Designing a minibinder for ribosomal protein uL18

The surface our binder covers, on large ribosomal subunit protein uL18 from Treponema denticola, spans a helix rich in lysine and arginine, the neighbouring strands and several loops. The binder is a 69-residue miniprotein that lays two helices against it. Every structure and every effect on binding here comes from computer prediction, with nothing measured.

Target sequence: MDKKRNDKDRKRFKRKMHIRKSIFGTAERPRMTVFRSNKRISVQVIDDVEGKTLAAVSTMEEALRSLKVNVESGAKVGEEIGKRLKEKNIDTVVFDRNGYLYHGVVKAVADGARKTGIKF

Starting binder sequence: SKEERKELKKRIQEYIDIANKIDAVITILYHKYKKAKKSNKKIIKRLEKYLEIVFGIQQFLYGLLDKLD

Backbone model:
């Protein structure tokens, strides 16, 4: 009787679970995961062992609110999270595309972080 | 008011942080049971269901942030 209405979300969850089978963050190599909505981009860097977010960036932040959901803005978000990671002496992450396809905005976030010297 | 909306966004972000912690704890358990030599398929399926519930909560919370934007 109770059926899922959002087939798109269910499919993304299935892909997210498939990714999670092989991706796991630690303090030394935390998991950088991307979330996007129609209006915003968010990135979190998570230590899965301790259950802690070590760094985050969101275009909800006042300084970043002018950014849109596009490749150029994704690159800037990636640069910002890369800077915050370096401030915390984190230079290596495992990238979690979070069930999204690895292109466009999601790829741009990864590339922006790489530009700051973050290794994947 | 603008101040009340800003405070509500902050609270929602705190709830997102909690949901992410729960996601991480369940992820640790999920990997532990997946690595077990004799895996318990019932427990693994239950943990996957818990991750799906947390995913729904995360989607809802991010949706609220967009709405308040």

Each round edits the template, meaning the best design so far, and is judged against it. Edits always refer to the binder.

Problem. Does predicted binding survive D23L and H31Y intact?

Solution. No, it weakens, and the model cannot place the variant reliably. In the template's first helix, D23 forms salt bridges with target K16 and R20, while H31 hydrogen-bonds to the backbone of target R20 and rests against target K21 and F24. Leucine removes the charge and tyrosine needs more room than histidine; either could be responsible.

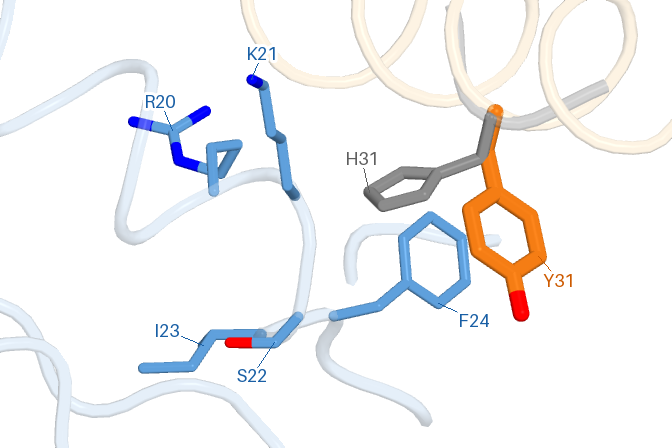
H31Y near target R20, K21 and F24, with the variant laid onto the earlier pose, the old side chain gray, the new one orange and target residues blue. Throughout, dashed lines are the polar contacts of just the one model drawn; the text follows the consensus of the predictions, so the two can differ.

Problem. Should the E48L and D66Q variant be considered a downgrade from the template?

Solution. Yes, a predicted downgrade, with no dependable pose. Both sites lie in the second helix. E48 only grazes target F13 and M17, whereas D66 hydrogen-bonds to target S37 and leans on target K39. Both edits remove negative charge facing a basic protein, which may be the cost.

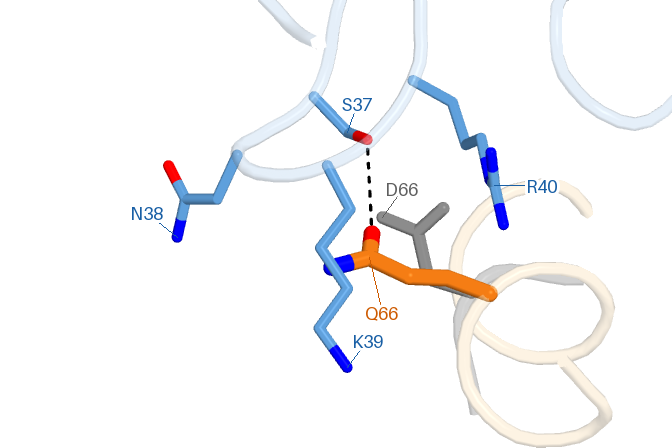
D66Q beside target S37, K39 and R40.

Problem. Suppose L51I and Q59R were introduced. What would happen to binding?

Solution. Probably little change, by prediction, so the template stays. In the second helix, I51 keeps leucine's contacts with target F13 and M17 and adds R20. R59 trades a hydrogen bond to target R12 for a salt bridge with target D9, while binder D23 loses its bridge to target K16. Gains and losses may cancel.

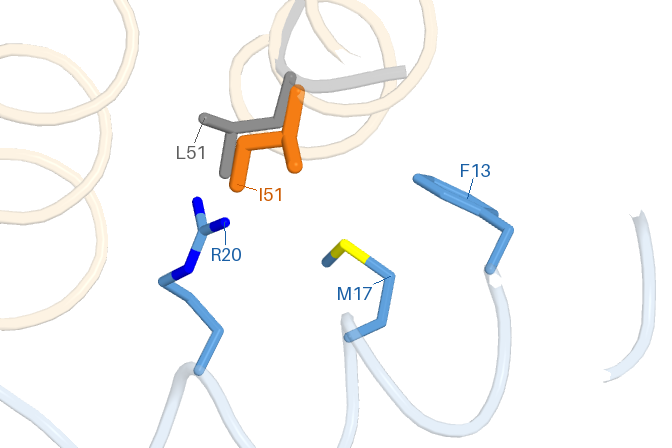
L51I with target F13, M17 and R20.

Problem. If the binder carried F55R and Y62W, would its predicted binding get stronger?

Solution. No, it would weaken instead, leaving the pose uncertain. On the second helix, F55 lies against target D9, R12, F13 and K16, and Y62 against target F35 and S42. Arginine brings positive charge to an already basic patch, a plausible penalty, but this pair cannot tell us what tryptophan does alone.

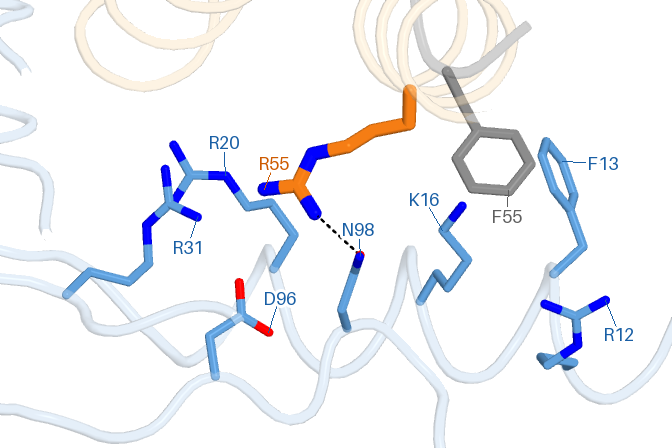
F55R among target R12, F13, K16 and R20.

Problem. Sort K9M with D23Q into one of three bins: stronger binder, weaker binder, or no change.

Solution. Weaker binder, as modelled, with no trustworthy placement. Binder K9, in the first helix, touches target M60 and sits near the like charge of target R65, so methionine looks reasonable. Glutamine at 23, however, cannot form aspartate's salt bridges, which may outweigh any relief.

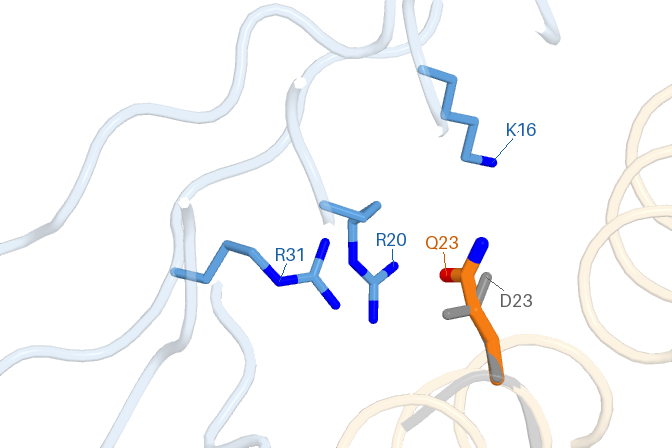
D23Q near target K16, R20 and R31.

Problem. Could D23N with A24R weaken the interaction with the target?

Solution. Yes, it is predicted to, and no convincing pose emerges. Asparagine keeps roughly the shape of D23 without its charge. Next door, small binder A24 sits against target G51, where a long arginine may not fit. We cannot separate the two effects.

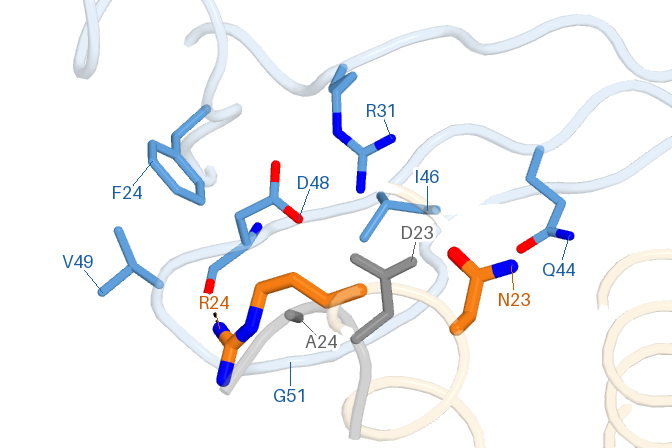
A24R and D23N, with target R31, Q44, I46 and G51.

Problem. Does modelled binding survive T27N and F55R intact?

Solution. No, it weakens, and the arrangement becomes unclear. T27, in the first helix, hydrogen-bonds to target R20 and touches target F24; asparagine can hydrogen-bond but lacks threonine's methyl group. F55R has now fared poorly with two different partners, which casts suspicion on it without isolating it.

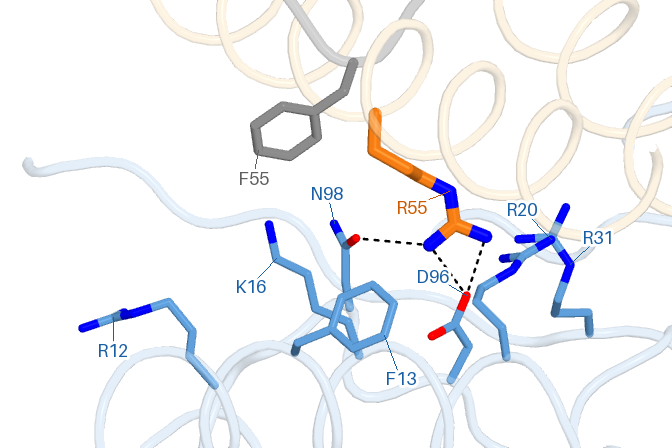
F55R with target R12, F13 and K16.

Problem. We would like to know whether D23L with E48R is a downgrade from the template.

Solution. Yes, a computed downgrade, again without a reliable pose. Leucine forfeits the D23 salt bridges, and arginine reverses a charge at the rim of the interface. Together they make the binder more positive, which probably suits this basic helix poorly.

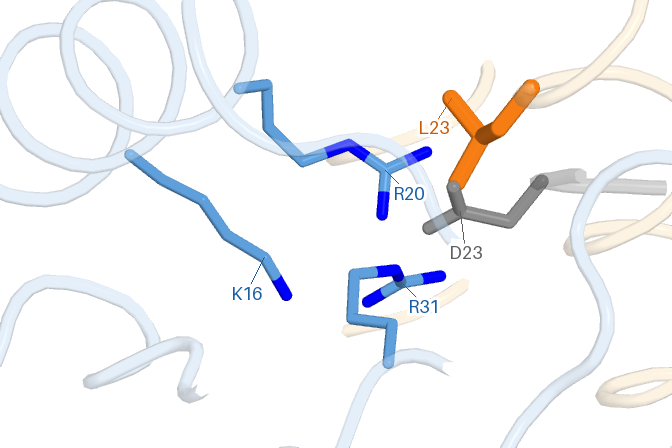
D23L beside target K16, R20 and R31.

Problem. Suppose K21F and K34L were introduced. What would happen to binding?

Solution. We expect little change, and the template is kept. Both sites are in the first helix. Binder F21 settles against target G51, which the lysine only brushed, and L34 reaches target K21, where the lysine had no lasting contact. Binder T27 meanwhile loses target F24. Extra hydrophobic contact at these edges apparently buys little.

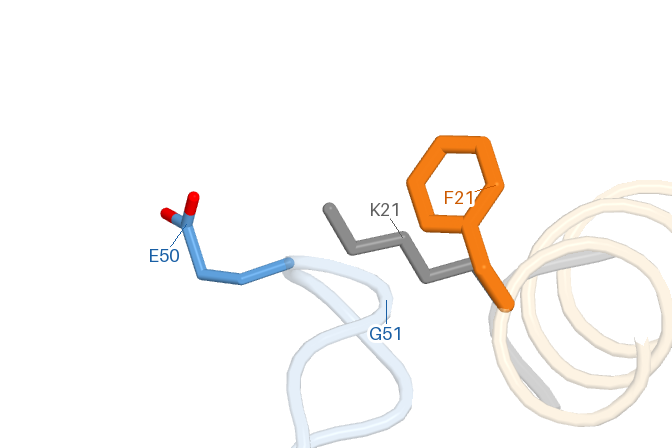
K21F next to target E50 and G51.

Problem. If the binder carried D17A and F55Y, would its predicted binding get stronger?

Solution. No, it would weaken, and the model settles on no clear pose. Binder D17, in the first helix, hardly reaches target Q44, though alanine does remove another negative charge. Tyrosine adds a hydroxyl to the ring at 55, possibly unwelcome where that ring presses against the target helix.

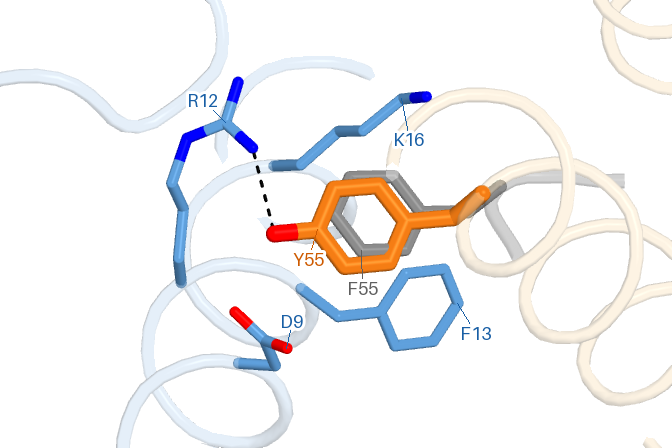
F55Y with target D9, R12, F13 and K16.

Problem. Where does H31E with E52I belong: stronger binder, weaker binder, or no change?

Solution. Weaker binder, by prediction, with its placement in doubt. Glutamate cannot reproduce histidine's ring contacts or normally donate a hydrogen bond to the target R20 backbone. E52, in the second helix, touches target F13; isoleucine could too, but drops a charge and favors helices less. Either edit might hurt.

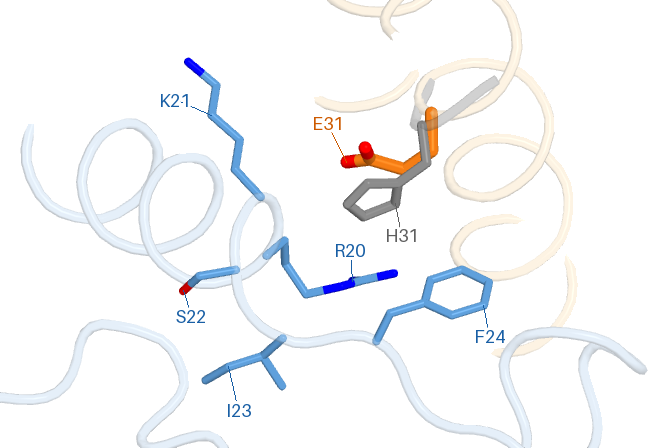
H31E near target R20, K21 and F24.

Problem. Could D23H with F55Y weaken the interaction?

Solution. Yes, the prediction says so, and offers no firm pose. Histidine cannot replace the negative charge facing target K16 and R20, and tyrosine again enlarges position 55. Every replacement of D23 so far has accompanied a loss, though always with a second edit.

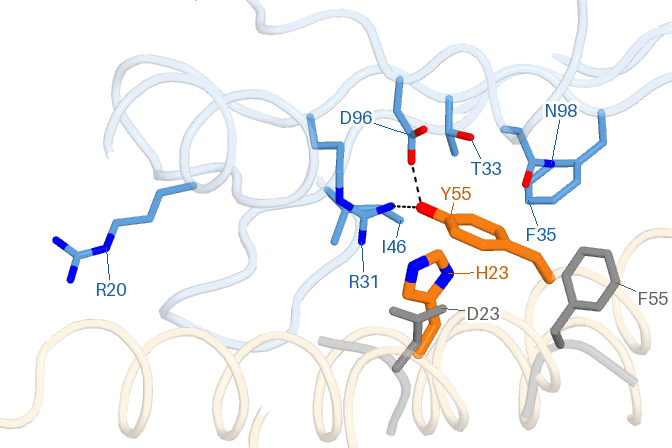
F55Y and D23H, with target R20, R31, F35 and I46.

Problem. Does predicted binding survive Y62W and K67E intact?

Solution. Yes, and it improves, so this becomes the template. W62 keeps tyrosine's contacts with target F35 and S42 and extends to Q44, suggesting that the broader ring covers the strands better. Position 67, late in the second helix, has no steady contact before or after, but its new negative charge could help at a distance, so credit is shared.

Elsewhere, binder K21 gains target G51, binder K9 leaves target M60, and binder I28 leaves target D48 and V49. In hindsight, F55R looks the likelier culprit in round four.

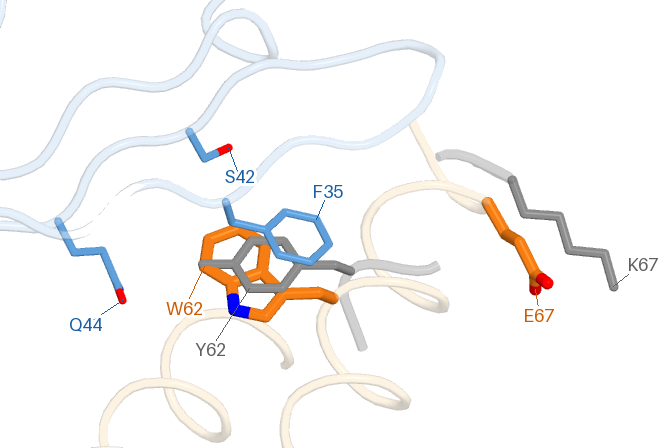
Y62W against target F35, S42 and Q44.

Problem. Should the S39K and F55L variant be considered a downgrade from the template?

Solution. No, a large predicted upgrade, and we carry both edits forward. L55 keeps target F13 and K16, gives up D9 and R12, and gains M17 and R20. A compact, nonpolar side chain may nestle into this helix better than phenylalanine, tyrosine or arginine. Binder position 39, in a loop, makes no steady contact either way, so leucine is the likelier cause, though it is not tested alone.

The first helix adjusts too. H31 gains target S22, I28 swaps target F24 for V49, and T27 packs less against target R20. D23 loses its bridge to target K16 and nears the like charge of target D48.

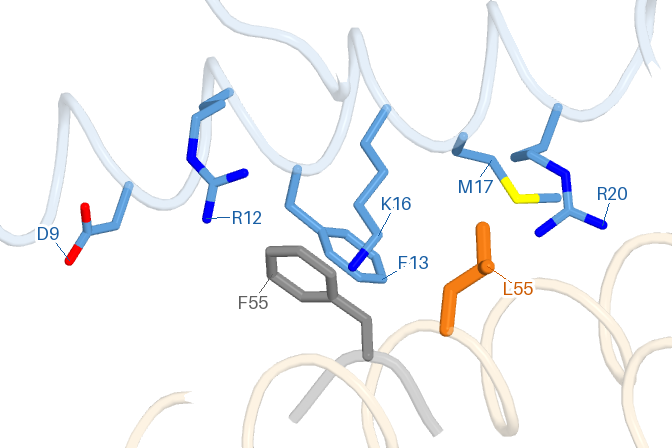
F55L with target F13, K16, M17 and R20.

Problem. Suppose E48A and D66E were introduced. What would happen to binding?

Solution. It would probably weaken, according to the model. In the current template, E48 forms a salt bridge with target K21, which alanine scarcely reaches. The longer E66 keeps the hydrogen bond to target S37 and touches R40, but loses the backbone hydrogen bond to target K39. A new hydrogen bond from binder N20 to target T53 apparently does not compensate.

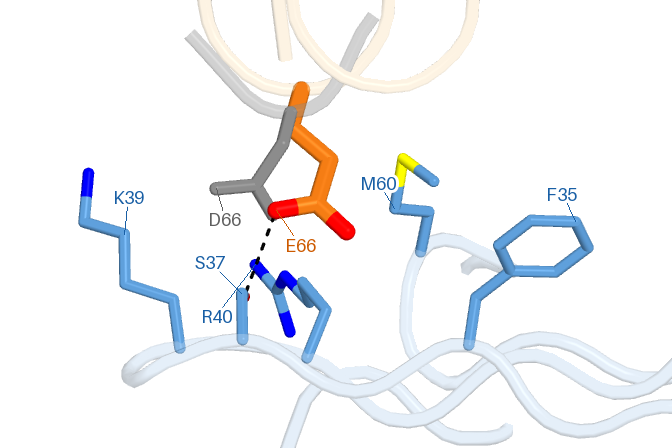
D66E among target S37, K39 and R40.

Problem. If the binder carried K21Y and D66N, would its predicted binding get stronger?

Solution. No, it would stay about the same, and so does the template. Binder Y21 touches target G51 as lysine did. N66 holds target S37 but drops the backbone bond to target K39. Among other shifts, binder D23 gains a salt bridge with target R31, perhaps offsetting that loss. Since asparagine is tolerated here, short length may matter more than charge at 66.

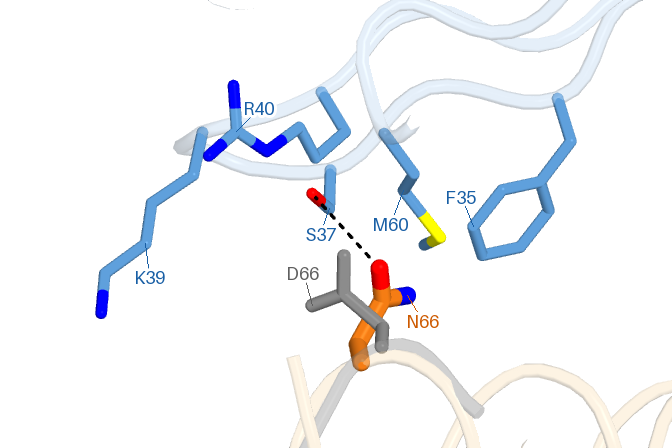
D66N beside target S37, K39 and R40.

Problem. Sort E48W with W62Q: stronger binder, weaker binder, or no change?

Solution. A far weaker binder, as computed. W48 touches target M17 and K21 but cannot form the salt bridge. Q62 retains target F35 while losing S42 and Q44. Binder L51 also slips off target M17 and R20, and H31 off target S22. Losing both a charge pair and a broad ring plausibly explains the drop.

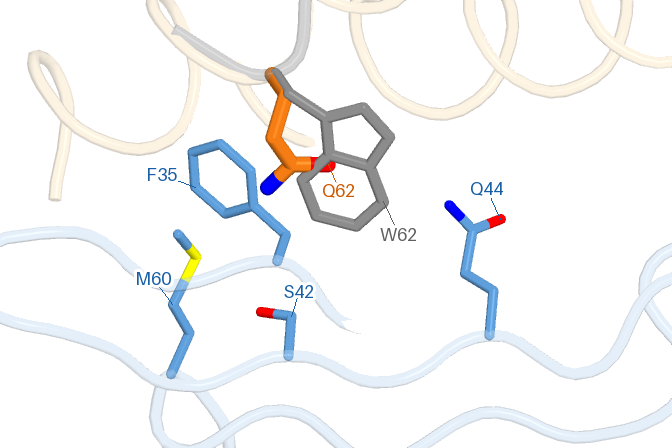
W62Q with target F35, S42 and Q44.

Problem. Could W62L with D69Y weaken the interaction?

Solution. Yes, the predicted weakening is large. Like glutamine, L62 reaches only target F35, suggesting that hydrophobicity cannot substitute for a wide ring. At the binder's tail, Y69 hydrogen-bonds to target R40 and the M60 backbone, but gives up aspartate's salt bridges with target R40 and R65. Binder D66 also loses its backbone bond to target K39. Either edit could dominate.

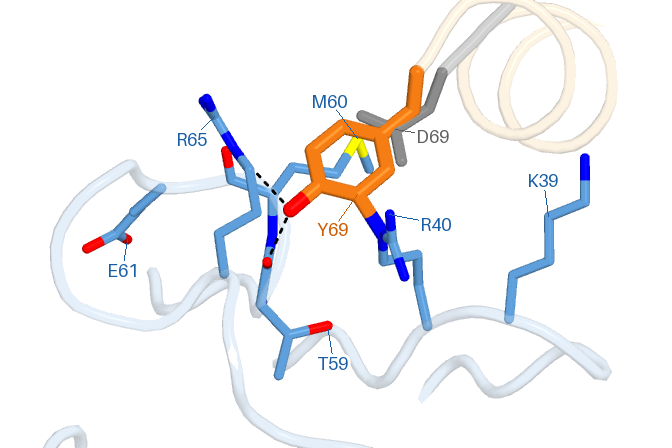
D69Y near target R40, M60 and R65.

Problem. Does predicted binding survive Q13N and L65W intact?

Solution. No, it weakens greatly. In the first helix, binder N13 loses glutamine's faint contact with target Q44. In the second, W65 sits against target M60 just as leucine did, and binder A24 loses target D48. These small changes do not explain so large a fall, although tryptophan's bulk may be awkward here.

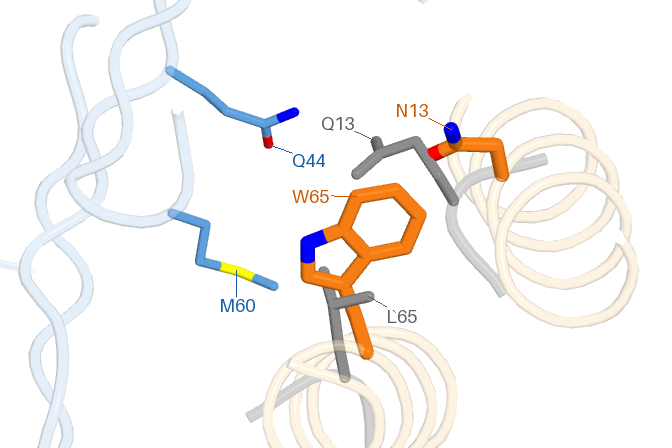
L65W and Q13N, with target Q44 and M60.

The best design overall is the template from round fourteen, carrying S39K, F55L, Y62W and K67E. Its predicted binding is far better than the starting design's, and its interface is modelled with confidence.

Final binder sequence: SKEERKELKKRIQEYIDIANKIDAVITILYHKYKKAKKKNKKIIKRLEKYLEIVLGIQQFLWGLLDELD

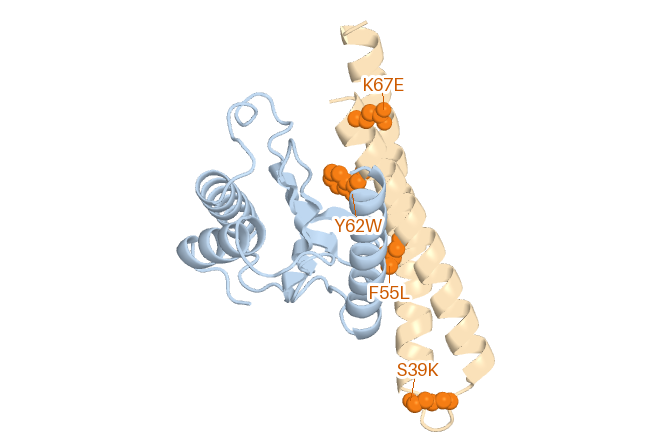
The whole final complex, with the target pale blue, the binder pale orange and the side chains that differ from the start as orange spheres.

What does this target want? With the caution that every edit came paired, the predictions favor compact nonpolar side chains at binder 51 and 55, against target F13, M17 and the stems of K16 and R20. They favor a broad aromatic ring at 62, ideally tryptophan, across target F35, S42 and Q44, with leucine at 65 beside target M60.

Around these, they favor acids facing basic residues: binder D23 to target R20, E48 to target K21, and D69 to target R40 and R65. Position 66 suits a short hydrogen-bonding side chain, aspartate or asparagine, at target S37. Binder T27 and H31 are best kept by target R20 and F24.

The predictions argue against removing the acids at 23, 48 and 69, placing arginine or tyrosine at 55, shrinking 62, lengthening 66, or adding bulk at 24 and 65.